Designing a nanobody against a bacterial HTH cro/C1-type domain-containing protein

Target sequence: MAYTLNMTPTALKTWRKRNSYSQGRLAKILGVIPLTVSRWERGVRVIPSFLHLALRCLELEGGELKARVRKRKRR

Starting nanobody, numbered sequentially along the chain: QVQLVESGGGLVQAGGSLRLSCAASGRTSRIAIVGWFRQAPGKEREIVGAIVWKGTPTYYADSVRGRVTISRDYAQNTVYLQMNSLKPEDTAVYYCAAWGPGRLPILNFNKAPQYWGQGTQVTVSS

All structures and binding outcomes here were computed, not measured.

1. The first step changed the nanobody's valine 52 to phenylalanine and tyrosine 59 to valine, both in CDR2. The starting design had no reliable placement on the target. The mutations weakened predicted affinity and were dropped. The variant also lacked a clear pose, so contacts offered no explanation.

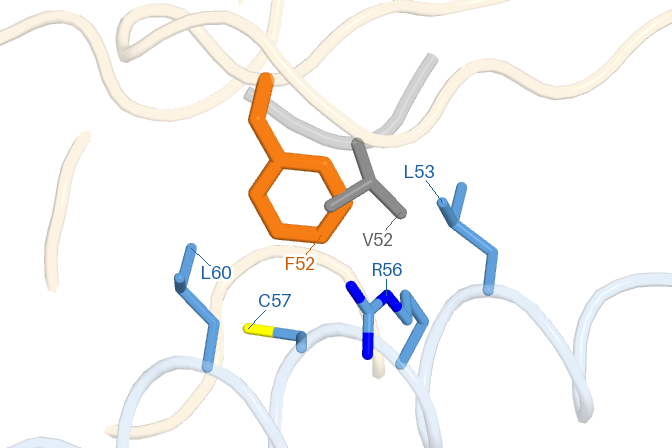
Valine 52 to phenylalanine near target Leu53, Arg56, Cys57 and Leu60, with the old side chain gray, the new one orange and target residues blue. Dashes in these pictures mark polar contacts in a single prediction; a bond that most other predictions lack is treated as absent in the text.

2. Alanine 50 in CDR2, with no defined contacts, was changed to tryptophan. The variant showed reduced predicted binding and was discarded. The large ring brought no dependable pose.

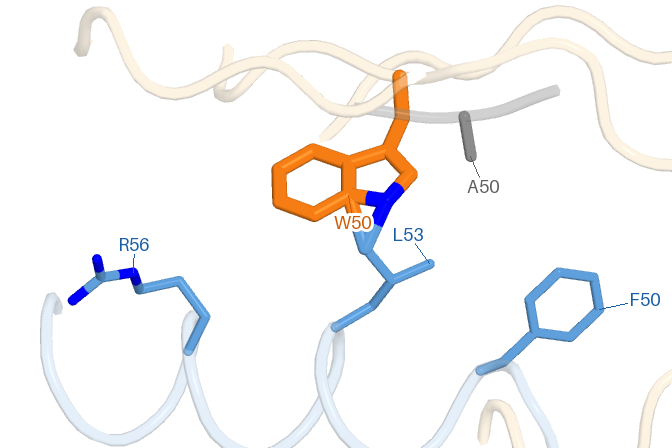
Alanine 50 to tryptophan near target Phe50, Leu53 and Arg56.

3. Alanine 50 to leucine was paired with leucine 104 to asparagine in CDR3, still without known contacts. Predicted binding was lower, and the parent sequence stayed. Placement remained too uncertain to suggest a cause.

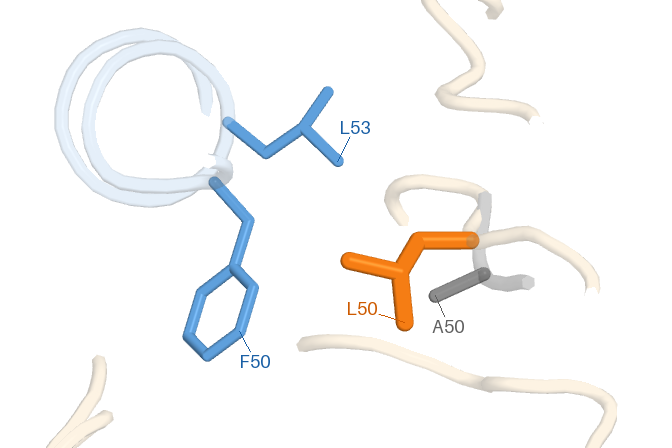
Alanine 50 to leucine near target Phe50 and Leu53.

4. Valine 52 to alanine and tyrosine 59 to leucine were tried in the same unplaced parent sequence. The pair was predicted to disfavor complex formation and was dropped. Both side chains shrank, but no credible interface emerged.

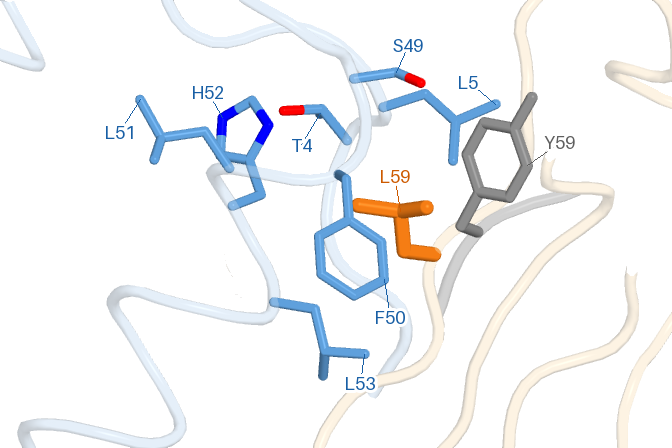
Tyrosine 59 to leucine near target Ser49, Phe50, His52 and Leu53.

5. Leucine 107 in CDR3, which had no established partner, was changed to tyrosine. The predicted effect on binding was favorable, and this became the parent sequence. A confident pose appeared, with Tyr107 resting on target Pro48 and hydrogen bonding to Arg45. A ring bearing a hydroxyl probably suited this mixed nonpolar and polar patch.

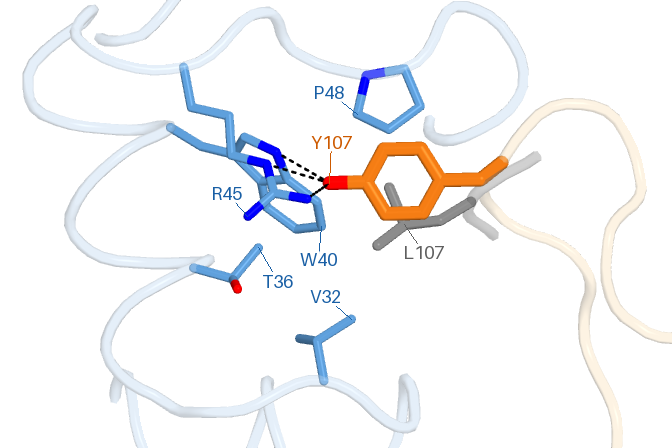
Leucine 107 to tyrosine near target Trp40, Arg45 and Pro48.

6. Proline 57 to aspartate in CDR2 accompanied isoleucine 106 to valine in CDR3. The proline had touched target His52, Leu53 and Arg56, and the isoleucine Leu30 and Leu51. Predicted affinity improved, and both were kept. Asp57 formed a salt bridge with target Arg56, while Val106 lay against Leu30 and Trp40. Charge pairing plausibly helped, although the mutations were not separated.

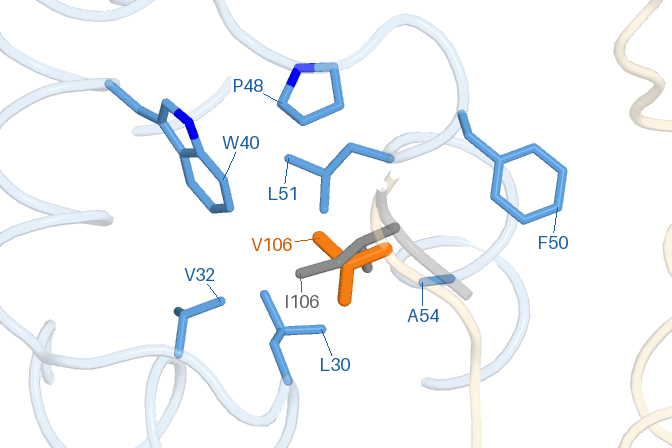
Isoleucine 106 to valine near target Leu30, Trp40 and Leu51.

7. Valine 106 to isoleucine was combined with tyrosine 107 to glycine. The valine had contacted target Leu30 and Trp40, and the tyrosine Trp40 and Pro48. The variant showed reduced predicted binding and was discarded. Ile106 returned to target Leu30 and Leu51, while Gly107 only grazed Pro48 and Phe50. Lost packing or a looser loop may have contributed.

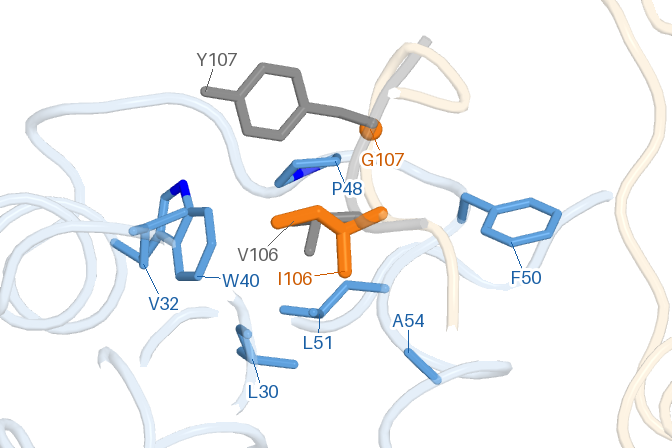
Valine 106 to isoleucine and tyrosine 107 to glycine near target Leu30, Trp40, Pro48 and Leu51.

8. Glycine 55 to alanine in CDR2 and proline 101 to leucine in CDR3 replaced residues that brushed target Leu60 and Glu61, respectively. Predicted binding was higher, and both were carried forward. Ala55 packed against target Arg56 and Leu101 against Glu61. Added nonpolar contact with these long side chains apparently outweighed a lost salt bridge between nanobody Lys54 and target Glu64.

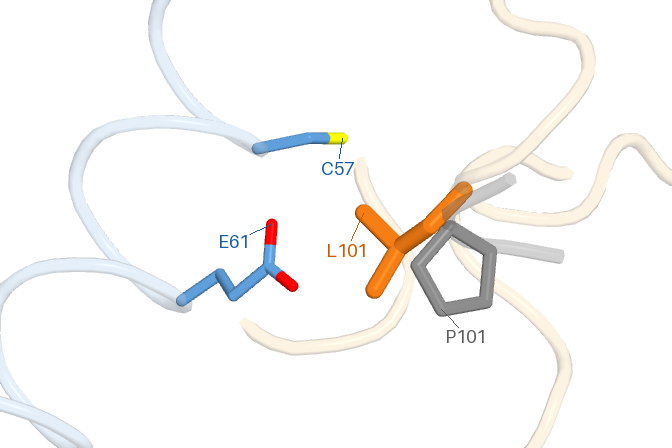
Proline 101 to leucine near target Cys57 and Glu61.

9. Tyrosine 59, which covered target Ser49, Phe50 and Leu53, was changed to lysine. This was predicted to disfavor complex formation and was dropped. Lys59 kept those neighbors and added target His52, while nanobody Tyr107 lost target Val32. A flexible, charged chain probably suited the largely hydrophobic patch less well than a ring.

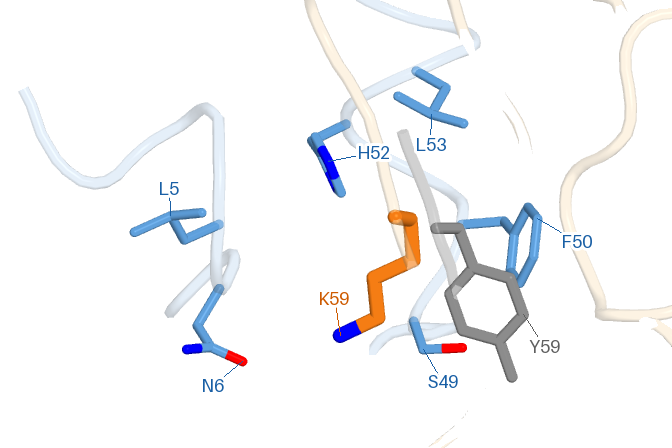
Tyrosine 59 to lysine near target Ser49, Phe50, His52 and Leu53.

10. Valine 52 to isoleucine came with phenylalanine 109 to methionine in CDR3. The valine had touched target Leu53, Arg56 and Cys57, and the phenylalanine target Phe50. The predicted effect was strongly unfavorable, and neither was kept. Ile52 retained its partners, but Met109 had none that persisted. Lost aromatic packing may have mattered, even though nanobody Ile47 and Trp99 reached target Phe50 and the Lys54 salt bridge returned.

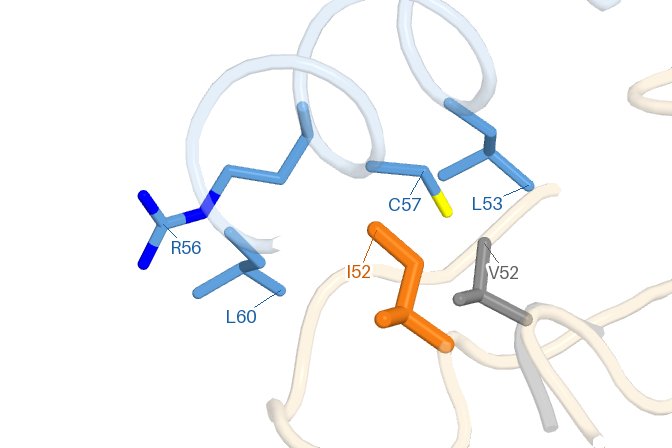
Valine 52 to isoleucine near target Leu53, Arg56 and Cys57.

11. Tryptophan 99 to tyrosine and glutamine 114 to lysine altered CDR3 residues without lasting target contacts. Predicted affinity improved, and both entered the parent sequence. Neither new residue engaged the target, but nanobody Tyr107 gained a hydrogen bond to target Trp40 and lost contact with Val32. The benefit may have come through loop shape.

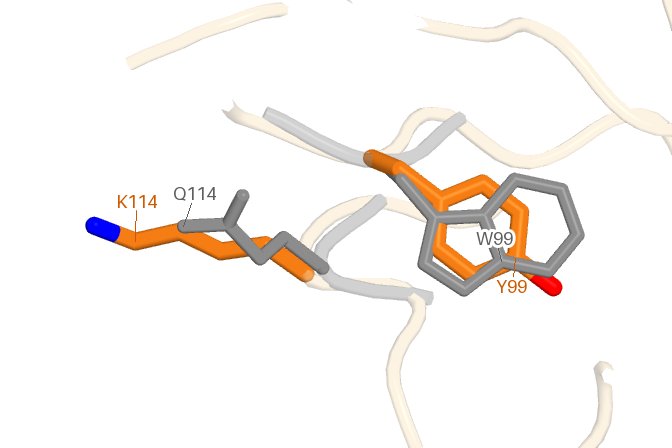
Tryptophan 99 to tyrosine and glutamine 114 to lysine, with no target residue close enough to draw.

12. Aspartate 57 to valine was paired with asparagine 108 to methionine in CDR3. The aspartate had bridged to target Arg56, and the asparagine had skimmed Phe50. The variant showed greatly reduced predicted binding and was discarded. Val57 touched target His52, Leu53 and Arg56, and Met108 touched Phe50. This packing apparently could not replace the salt bridge and Tyr107's hydrogen bond to target Trp40, both lost.

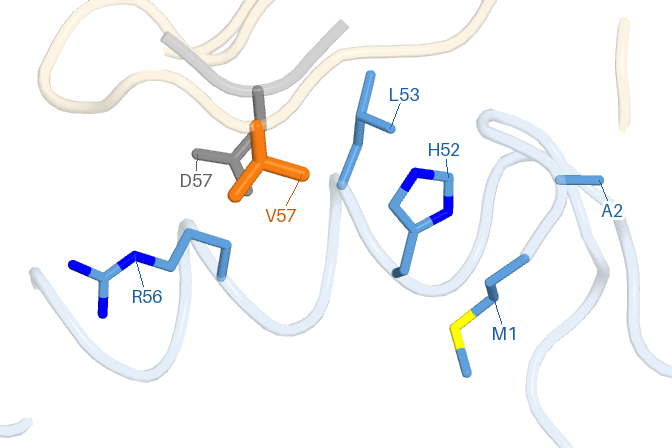
Aspartate 57 to valine near target His52, Leu53 and Arg56.

13. Threonine 58 to isoleucine in CDR2 accompanied tyrosine 107 to lysine. The threonine's backbone had hydrogen bonded to target His52, while the tyrosine had packed against Thr36, Trp40 and Pro48 and hydrogen bonded to Trp40 and Arg45. Predicted binding was roughly steady, and the parent sequence stayed. Ile58 preserved the backbone bond, but Lys107 merely brushed target Gly31, and nanobody Leu101 left target Glu61. New contacts, including a backbone hydrogen bond between nanobody Val106 and target Leu30, may have compensated.

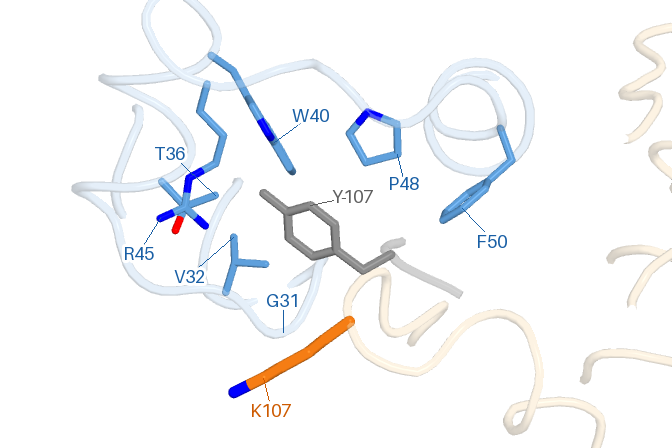
Tyrosine 107 to lysine near target Gly31, Trp40, Arg45 and Pro48.

14. Alanine 50 to glutamine was combined with tyrosine 59 to isoleucine. The alanine had grazed target Leu53, and the tyrosine had covered Phe50 and Leu53. The pair was predicted to strongly disfavor complex formation and was dropped. Gln50 made only glancing contact, while Ile59 additionally reached target Thr4 and Ser49. The pose shifted, breaking hydrogen bonds to target His52 and Trp40, perhaps through crowding at position 50 or loss of the ring.

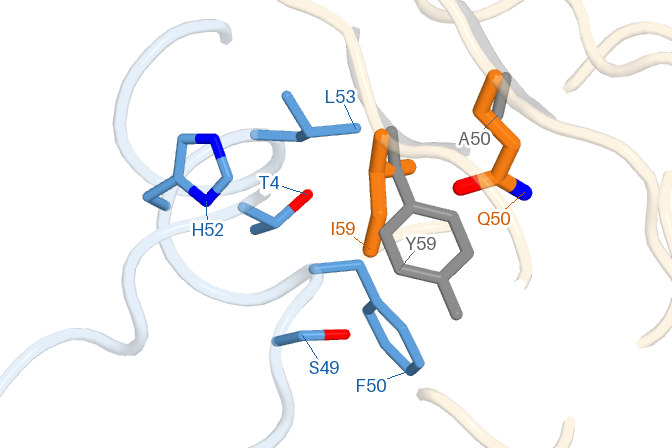
Tyrosine 59 to isoleucine and alanine 50 to glutamine near target Phe50, His52 and Leu53.

15. Leucine 101 to valine came with leucine 104 to phenylalanine. The former leucine had contacted target Cys57 and Glu61, the latter Ala54 and Cys57. The predicted effect was about neutral, and neither was adopted. Val101 lost steady contact, whereas Phe104 added target Leu58 and a backbone hydrogen bond to Ile29. Gains and losses may have canceled.

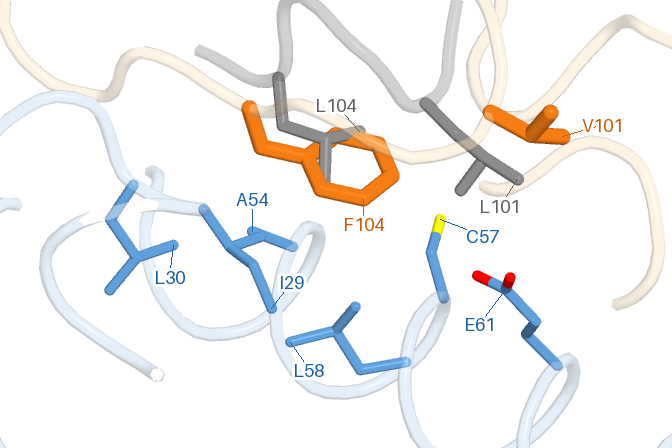
Leucine 104 to phenylalanine and leucine 101 to valine near target Ile29, Cys57, Leu58 and Glu61.

16. Valine 106 to proline was paired with phenylalanine 109 to methionine. The valine had rested on target Leu30 and Trp40, and the phenylalanine on Phe50 and Leu53. Predicted affinity weakened, and both were dropped. Pro106 only skimmed target Pro48 and Phe50, Met109 kept just Phe50, and nanobody Tyr107 lost its hydrogen bonds. Proline may have distorted the loop while methionine covered less hydrophobic surface.

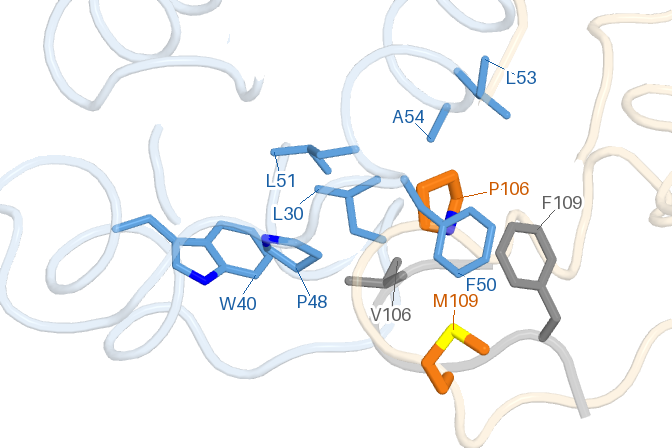
Valine 106 to proline and phenylalanine 109 to methionine near target Leu30, Trp40, Phe50 and Leu53.

17. Glycine 100 to threonine and proline 113 to alanine changed CDR3 residues lacking stable target contacts. The variant showed improved predicted binding and was kept. Both positions stayed out of contact, but nanobody Tyr59 gained target Ser49 and Val106 gained target Leu51, suggesting an indirect adjustment of fit.

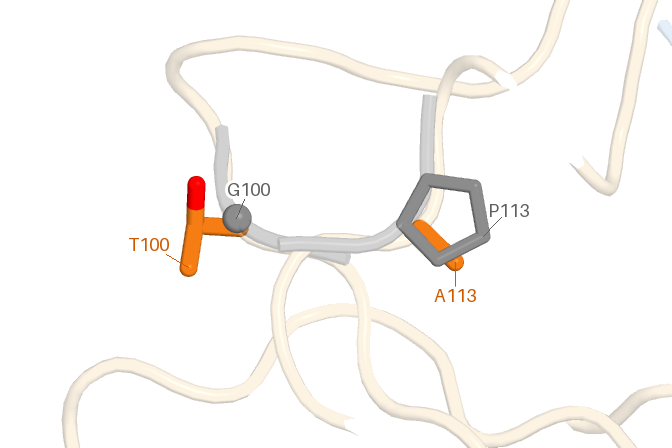
Glycine 100 to threonine and proline 113 to alanine, with no target residue close enough to draw.

The best design carried the mutations from steps 5, 6, 8, 11 and 17. It had a confidently modelled interface and far better predicted binding than the start.

Final sequence: QVQLVESGGGLVQAGGSLRLSCAASGRTSRIAIVGWFRQAPGKEREIVGAIVWKATDTYYADSVRGRVTISRDYAQNTVYLQMNSLKPEDTAVYYCAAYTLGRLPVYNFNKAAKYWGQGTQVTVSS

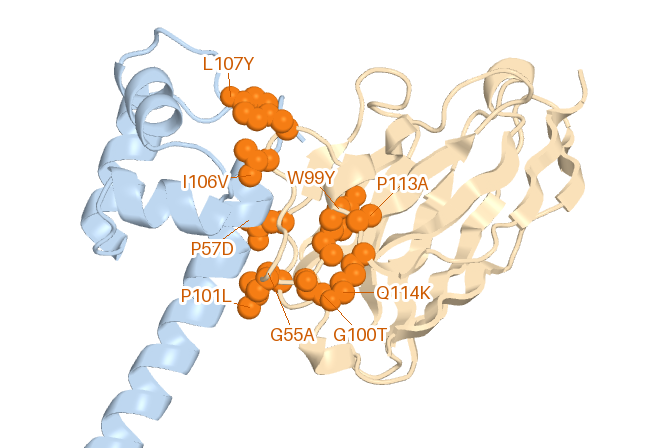
The final complex, with the target pale blue, the nanobody pale orange and side chains that differ from the start as orange spheres.

The predictions favored hydrophobic coverage of target Phe50, Leu53 and Cys57, supplied by nanobody Ile33, Val52, Leu101, Leu104, Pro105 and the aromatic Tyr59 and Phe109. They favored a compact nonpolar Val106 against target Leu30, Trp40 and Leu51, and an acidic residue at nanobody position 57, with Ala55 nearby, facing target Arg56. Nanobody Tyr107 first established the pose and ended against target Trp40 and Pro48, although lysine was tolerated there in one combination. Hydrogen bonding from the Thr58 backbone to target His52 and a salt bridge from Lys54 to target Glu64 completed the interface, and noncontacting CDR3 positions also offered gains.

The predictions disfavored nanobody variants that enlarged Ala50, removed the ring at 59 or 109, lost the charge at 57, or placed proline at 106 or glycine at 107. Most of those mutations were tested in pairs, so their individual costs remained uncertain.